The target is the bacterial DNA-directed RNA polymerase subunit omega.

Target sequence: MRLEQLTAKALETANIDRYQLAIAVAKRSEELLNGATTKLNVDVKKAKTADIALMEIAEGHITVKGFVNRD

Starting nanobody, numbered sequentially along the chain: EVQLVESGGGVVQPGRSLRLSCAASGFPIEEYLMHWVRQAPGKGLEWIGNIVTPALIGYNPSLKSLVTISRDDSTNTLYLQMNSLRAEDTAIYYCARHSGSDPPRFYWGKGTLVTVSS

Here is the predicted structure of the unmutated complex.
Amino acid sequence: MRLEQLTAKALETANIDRYQLAIAVAKRSEELLNGATTKLNVDVKKAKTADIALMEIAEGHITVKGFVNRD
Amino acid sequence: EVQLVESGGGVVQPGRSLRLSCAASGFPIEEYLMHWVRQAPGKGLEWIGNIVTPALIGYNPSLKSLVTISRDDSTNTLYLQMNSLRAEDTAIYYCARHSGSDPPRFYWGKGTLVTVSS
């Protein structure tokens, strides 16, 4: 799946805007860099962790939290 | 050691274009959310935009028509293209690495000064 298609899927799956997605990807990418595991069949050491994070969000394997407008 | 070094600033005439560079070292730029931010004399910080993947780039709506963010992963360098420069674009321009922590932390460059003056 191309990166643009994957991004569109992630936005739909997580029901968030592009800025919220960028933050979520950054947070998860850093978790993967620090040793977090993924349910995806990918080698975390050989793939870009930002791309892995995007795939996880698009497939619904992780929950995007903390982006709630109050009031 | 994380280092960010901005370059490409200088004095430029109104209406001209300018491309700023941010050379990153100590981390692979393609795995982090990177921001461009500027600070005009006597003003607060103004967010310009960010990039985490080539398909996920965001811009300040007030600047969207004037700026383009890109990066070159092979040289570990972030770019800011600015067009139709105006006097109000005079500022120190910074790149920053966004930490994914909560609360977020930022690693900042030293900045590069852009002066738009005739």

All structures and binding outcomes here are computed predictions, not measurements.

The first mutant carries G100→F in CDR3, and computed binding goes up sharply. Glycine offers only a backbone hydrogen bond to target E30. Phenylalanine keeps that bond and lays its ring against I23, A26 and K27 on a target helix, probably burying nonpolar surface that glycine leaves exposed. Binder Y32 and S101 also gain contact with target E30, and binder V52 with target A26, while binder L33 leaves target A22. This mutant becomes the reference, the design on which further mutations are made and judged.

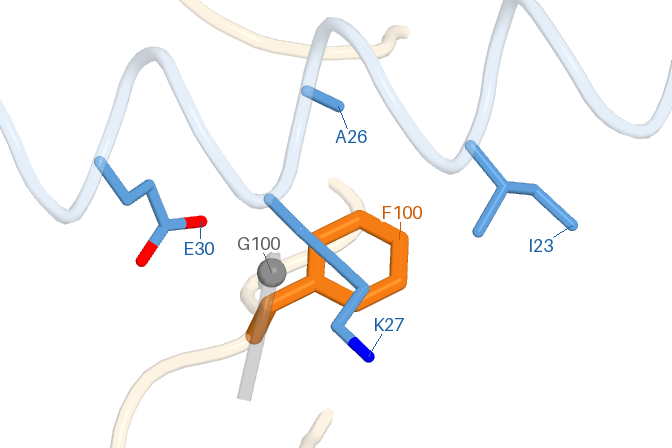
G100→F, with the old residue in gray, the new side chain in orange and target I23, A26, K27 and E30 in blue. In every panel, a dashed line is a polar contact in that particular model; some don't hold up in repeat predictions, and the text doesn't count them.

Pairing L33→I in CDR1 with L56→F in CDR2 makes the modelled interaction much weaker. In the reference, binder L33 rests on target A26, and binder L56 sits against target R18, L21 and A22. The mutant cannot be placed reliably on the target. Both replacements are hydrophobic, so shape is a plausible problem, but their effects cannot be separated. Both leucines stay.

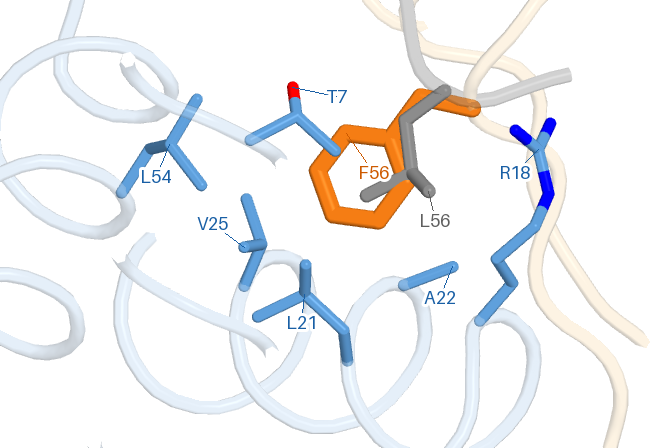
L56→F with target T7, R18, L21, A22, V25 and L54.

With S99→R in CDR3, the design ranks far lower than the reference. Serine hydrogen-bonds to target E30. Arginine could in principle form a salt bridge with that glutamate, yet it finds no stable partner on the target. The likely reading is that the short hydroxyl is well placed and the long side chain is not. Binder L56 picks up target T7, but the mutation is dropped.

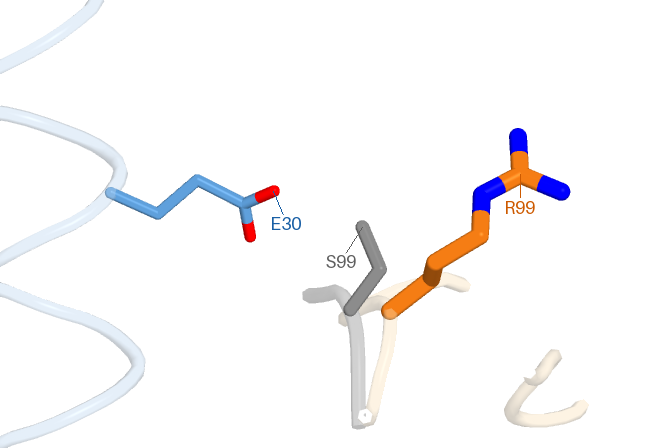
S99→R with target E30.

L56→V in CDR2 is predicted to diminish binding greatly. Valine still meets target L21 and A22 and adds target T7 and L54, but gives up R18. Nearby, binder P54 loses target L3 and binder A55 loses target E4, while binder L33 and W47 gain target A22 and Y19, respectively. The shorter, β-branched side chain may seat the loop less well despite the new contacts. The reference keeps leucine.

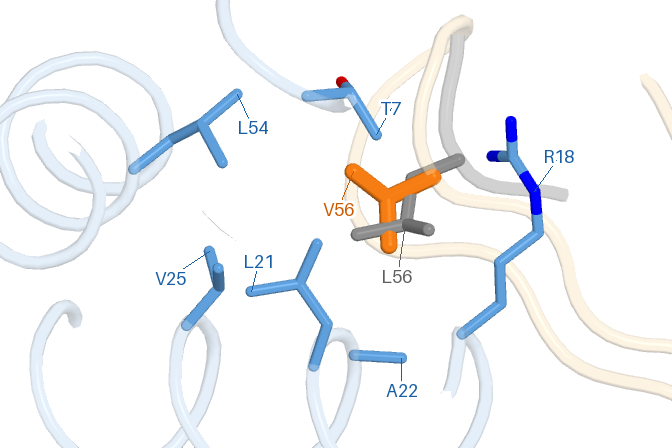
L56→V with target T7, R18, L21, A22, V25 and L54.

The CDR2 mutant A55→H is inferior by the score. Like alanine, histidine lies against target L3 and E4 and hydrogen-bonds through its backbone to target R18, and binder W47 additionally reaches target Y19. These contacts do not explain the decline. The ring may simply be awkward to accommodate where a methyl group suffices, and alanine is retained.

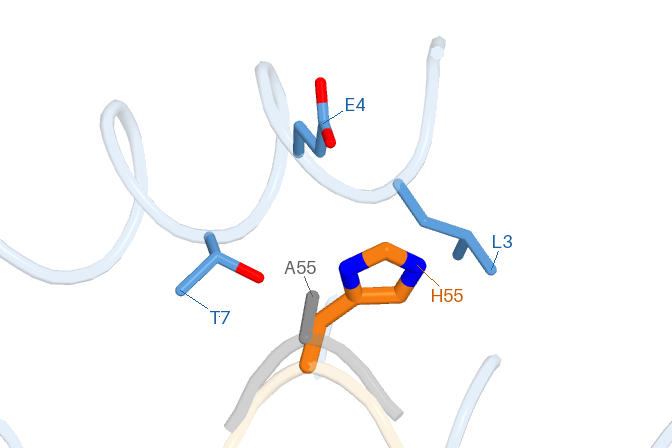
A55→H with target L3, E4 and T7.

When V52→L in CDR2 is combined with S99→R in CDR3, computed binding goes down steeply. Leucine covers the same target residues as valine: A22, V25 and A26. Arginine only grazes target E30, where serine makes a hydrogen bond. Binder Y32 also loses target E30, and binder A55 loses target E4. Since S99→R alone causes a large drop, this pair says little about leucine at 52. Neither mutation is kept.

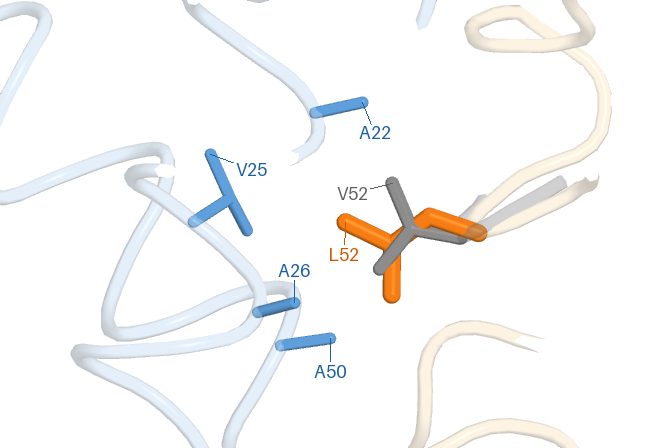
V52→L with target A22, V25, A26 and A50.

N50→Q in CDR2 leaves computed binding about the same. Asparagine scarcely reaches target Y19, whereas glutamine, one methylene longer, settles against it. The added contact brings no evident benefit, perhaps because ordering a more flexible side chain offsets it. The reference continues with N50.

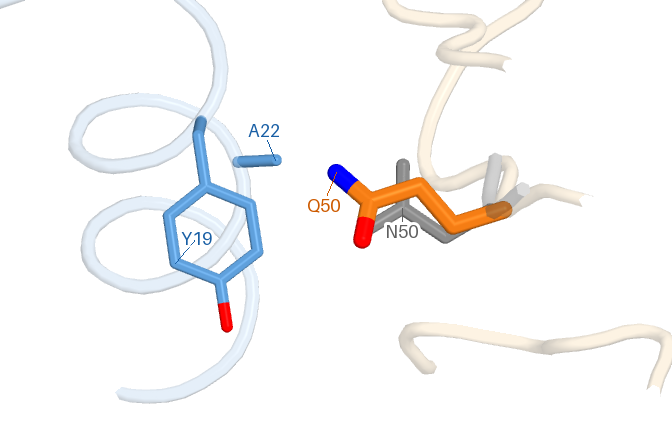
N50→Q with target Y19 and A22.

With V52→Y in CDR2, the modelled interaction gets weaker. Tyrosine keeps target V25 and A26, leaves A22, and extends to A50 and S29, forming a hydrogen bond with the serine. The binder shifts as well: its N50 engages target Y19, but its E30 leaves target K48 and its E31 loses hydrogen bonds to target S29 and T49. The large ring appears to win local contacts at the expense of CDR1, and valine stays.

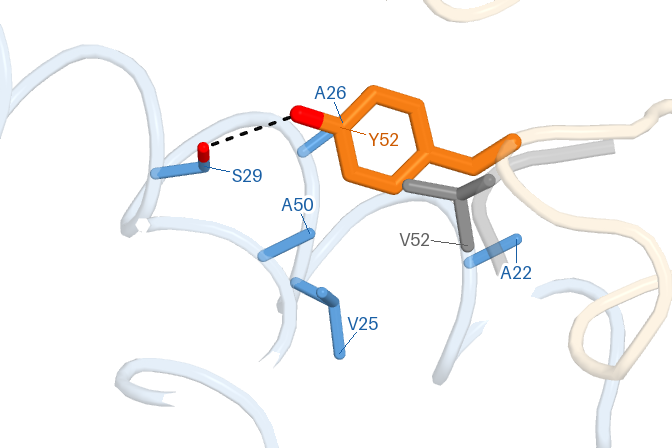
V52→Y with target A22, V25, A26, S29 and A50.

A55→R in CDR2 ranks lower than the reference. Arginine preserves alanine's contacts with target L3, E4 and R18 and adds a salt bridge to E4, while binder P54 comes away from target L3. A surface salt bridge often yields little, because both charges must shed water, and here it may not repay the disturbed packing next door. The mutation is set aside.

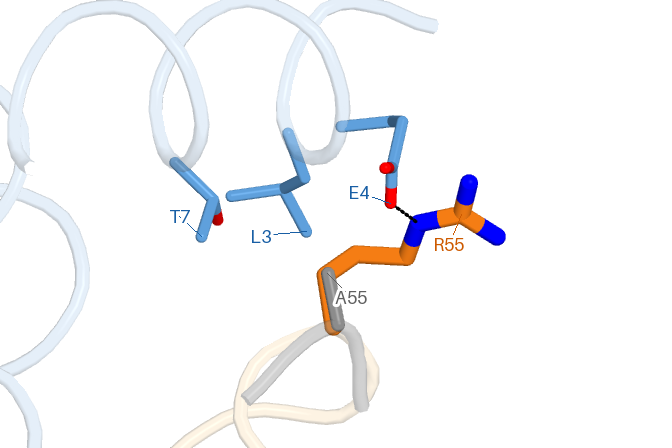
A55→R with target L3, E4 and T7.

F100→D in CDR3 sends computed binding far down. No dependable bound arrangement emerges, so aspartate's contacts are unknown. The mutation removes the ring that covers target I23, A26 and K27 and would put a negative charge near target E30. Lost nonpolar burial and charge repulsion are both plausible causes, and F100 remains.

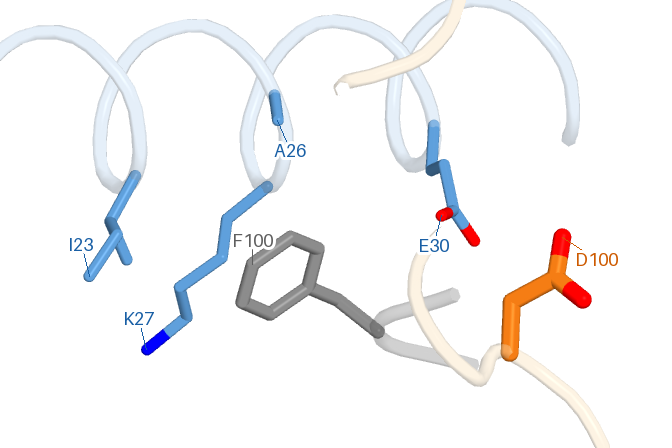
F100→D, laid onto the reference pose, with target I23, A26, K27 and E30.

The double mutant with L56→I in CDR2 and S99→F in CDR3 is far inferior by the score. Its position on the target is uncertain. Isoleucine moves the branch point of the side chain that fits against target R18, L21 and A22, and phenylalanine removes the hydroxyl that bonds to target E30. Each position has already proved sensitive alone, so either mutation could be responsible. Both are discarded.

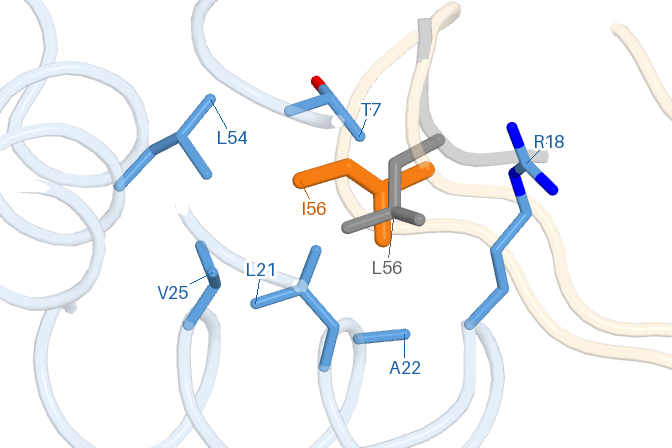
L56→I with target T7, R18, L21, A22, V25 and L54.

S99→K in CDR3 is predicted to diminish binding substantially. Lysine trades serine's hydrogen bond for a glancing contact with target E30, and binder S101 loses both its backbone and side-chain hydrogen bonds to that glutamate. As with arginine, a complementary charge seems unable to make up for the geometry of the small serine. The reference is unchanged.

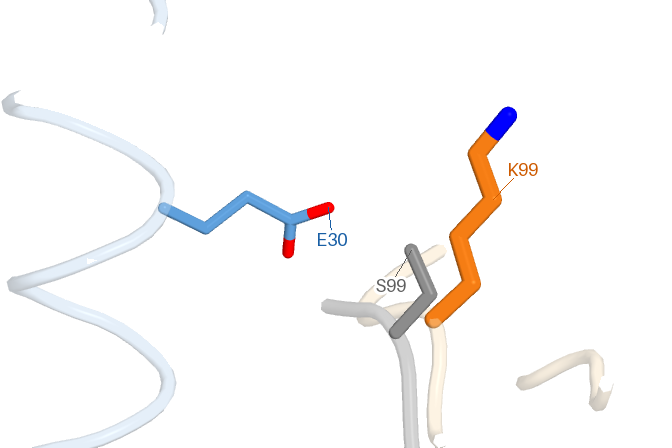
S99→K with target E30.

After Y32→K in CDR1, the modelled interaction is much weaker. Tyrosine lies across target E30 and L33, whereas the lysine mutant has no trustworthy placement. A broad aromatic face probably suits the leucine and the glutamate's aliphatic stem better than a flexible, charged chain does. Tyrosine is kept.

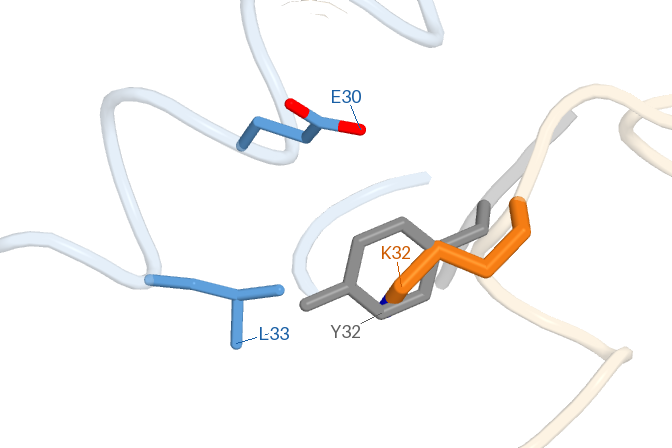
Y32→K with target E30 and L33.

Together, S99→R and F100→Y in CDR3 rank far lower. In the reference, these positions hydrogen-bond to target E30 and cover target I23, A26 and K27, but the mutant complex is too uncertain to show what survives. S99→R could account for the drop unaided, so tolerance for tyrosine at 100 remains an open question. Neither mutation goes forward.

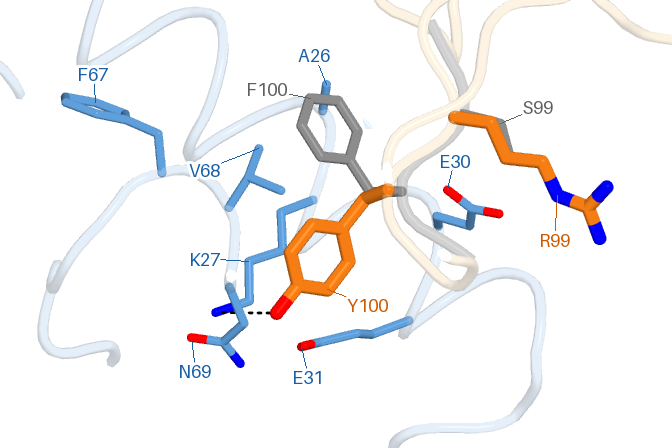
F100→Y and S99→R with target A26, K27, E30, E31, F67, V68 and N69.

With A55→L in CDR2, computed binding goes down. Leucine retains the packing against target L3 and E4 and the backbone bond to target R18. Elsewhere, binder L56 gains target T7 and binder S101 loses its backbone bond to target E30. The local contacts give no clear cause, but histidine, arginine and leucine all fall behind alanine, which suggests that size matters more than chemistry here. A55 stays.

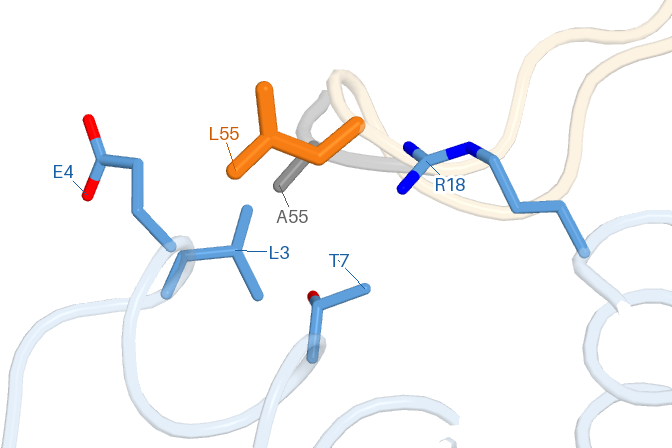
A55→L with target L3, E4, T7 and R18.

E31→N in the binder's CDR1 is predicted to boost binding. Asparagine keeps glutamate's backbone hydrogen bond to target S29 and its hydrogen bond to target T49. It gives up packing against T49, but now bonds to that residue's backbone and rests against target L33. The shorter, neutral amide can both donate and accept hydrogen bonds, which may suit this site better than a carboxylate. This mutant, which also carries F100, becomes the reference.

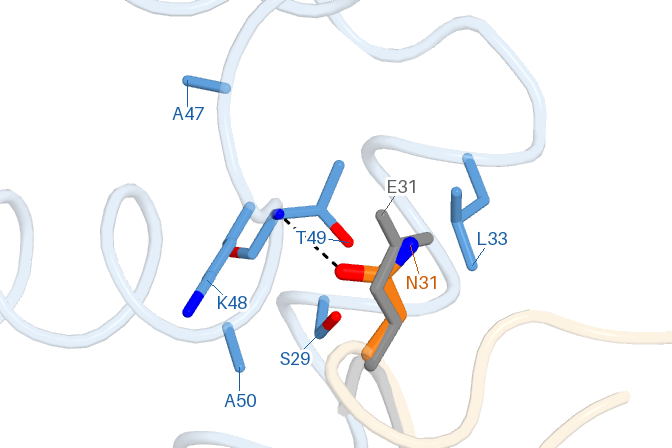
Binder E31→N with target S29, L33, A47, K48, T49 and A50.

Adding binder E30→S in CDR1 and S101→Y in CDR3 makes the modelled interaction stronger. Serine at 30 touches target K48, as glutamate does. Tyrosine at 101 keeps the backbone bond to target E30 and loses serine's side-chain bond there, but spreads over target K27, E30 and E31 and hydrogen-bonds to the last of these. Binder F100 also gains packing against target E30. The contacts change mostly around the tyrosine, though neither mutation is tested alone and the credit belongs to the pair. Both enter the reference.

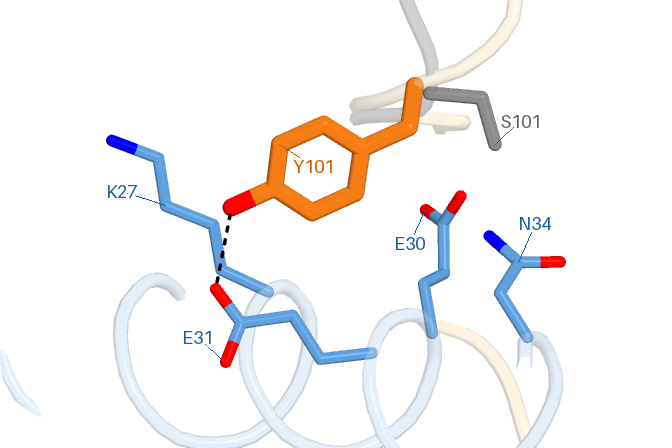
S101→Y with target K27, E30, E31 and N34.

The CDR2 mutant L56→Q ranks far below this reference. Leucine's contacts with target R18, L21 and A22 give way to a complex with no reliable geometry. Glutamine is similar in size but polar, and burying its amide against a largely nonpolar patch is probably costly. Leucine is retained.

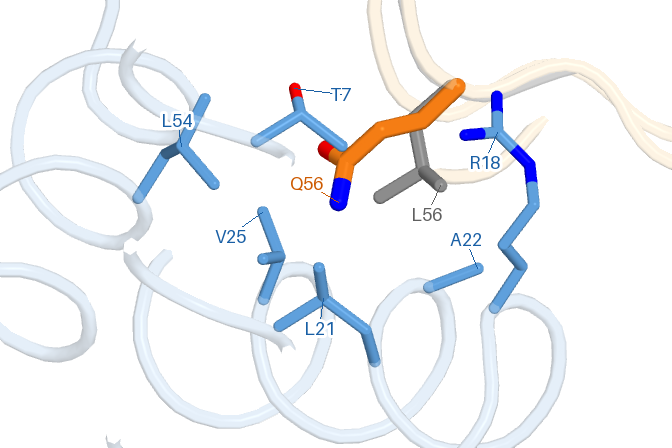
L56→Q, laid onto the reference pose, with target T7, R18, L21, A22, V25 and L54.

I57→E in CDR2 ranks about level with the reference. Isoleucine only brushes target R18, while glutamate forms a salt bridge with it. The attraction may be cancelled by the cost of stripping water from the two charges. The mutation is not carried forward.

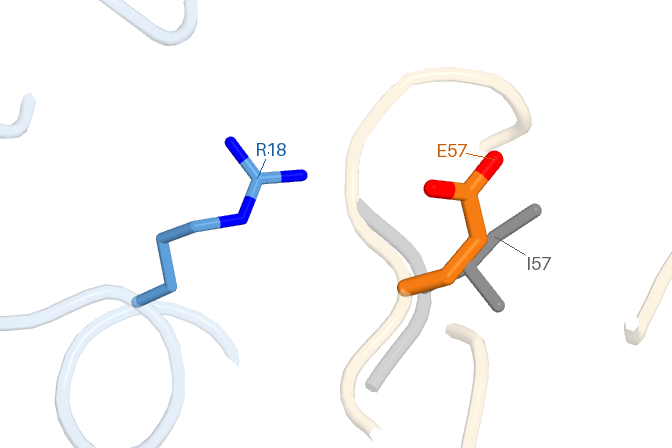
I57→E with target R18.

The best design overall carries binder mutations E30→S, E31→N, G100→F and S101→Y. Its computed binding is far above that of the starting nanobody, and its interface is predicted with confidence.

Final sequence: EVQLVESGGGVVQPGRSLRLSCAASGFPISNYLMHWVRQAPGKGLEWIGNIVTPALIGYNPSLKSLVTISRDDSTNTLYLQMNSLRAEDTAIYYCARHSFYDPPRFYWGKGTLVTVSS

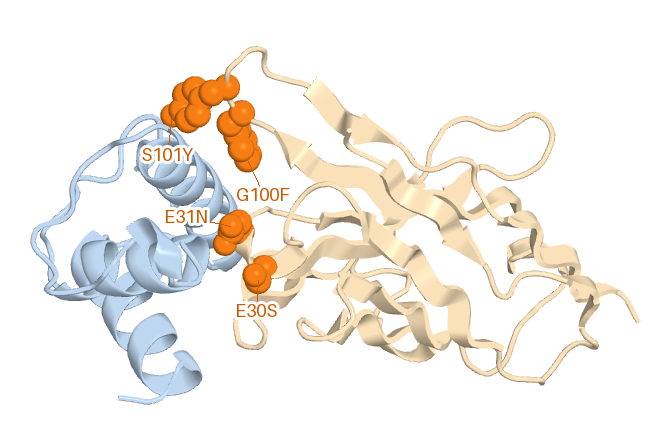
The whole final complex, with the target in pale blue, the binder in pale orange and the side chains that differ from the start as orange spheres.

The predictions favor a binder that covers the target's helical face from R18 to L33 with closely fitted nonpolar side chains and well-placed hydrogen bonds. In CDR3, the clearest preference is for phenylalanine at 100, over target I23, A26 and K27, where glycine and aspartate rank far lower. Position 99 favors a small serine able to bond to target E30. Tyrosine at 101 extends the coverage to target E31 and is favored in combination with serine at binder position 30.

In CDR1, the predictions favor a neutral amide at 31, bonding to target S29 and T49, and an aromatic ring at 32, lying on target E30 and L33. In CDR2, they favor compact valine at 52 against target A22, V25 and A26, small alanine at 55 beside target L3 and E4, and leucine at 56 against target R18, L21 and A22. Binder W47 and Y59 contact target Y19, binder P54 meets target L3, and binder D73 forms a salt bridge with target K48, though no mutant tests these positions.

The changes to avoid, by these predictions, are long positive side chains at binder positions 32 and 99, an acid at 100, a large ring at 52, added bulk at 55, and a shorter or polar residue at 56. New salt bridges to target E4 or R18 bring no computed gain, so fit and nonpolar coverage appear to be better guides on this surface than pairing charges.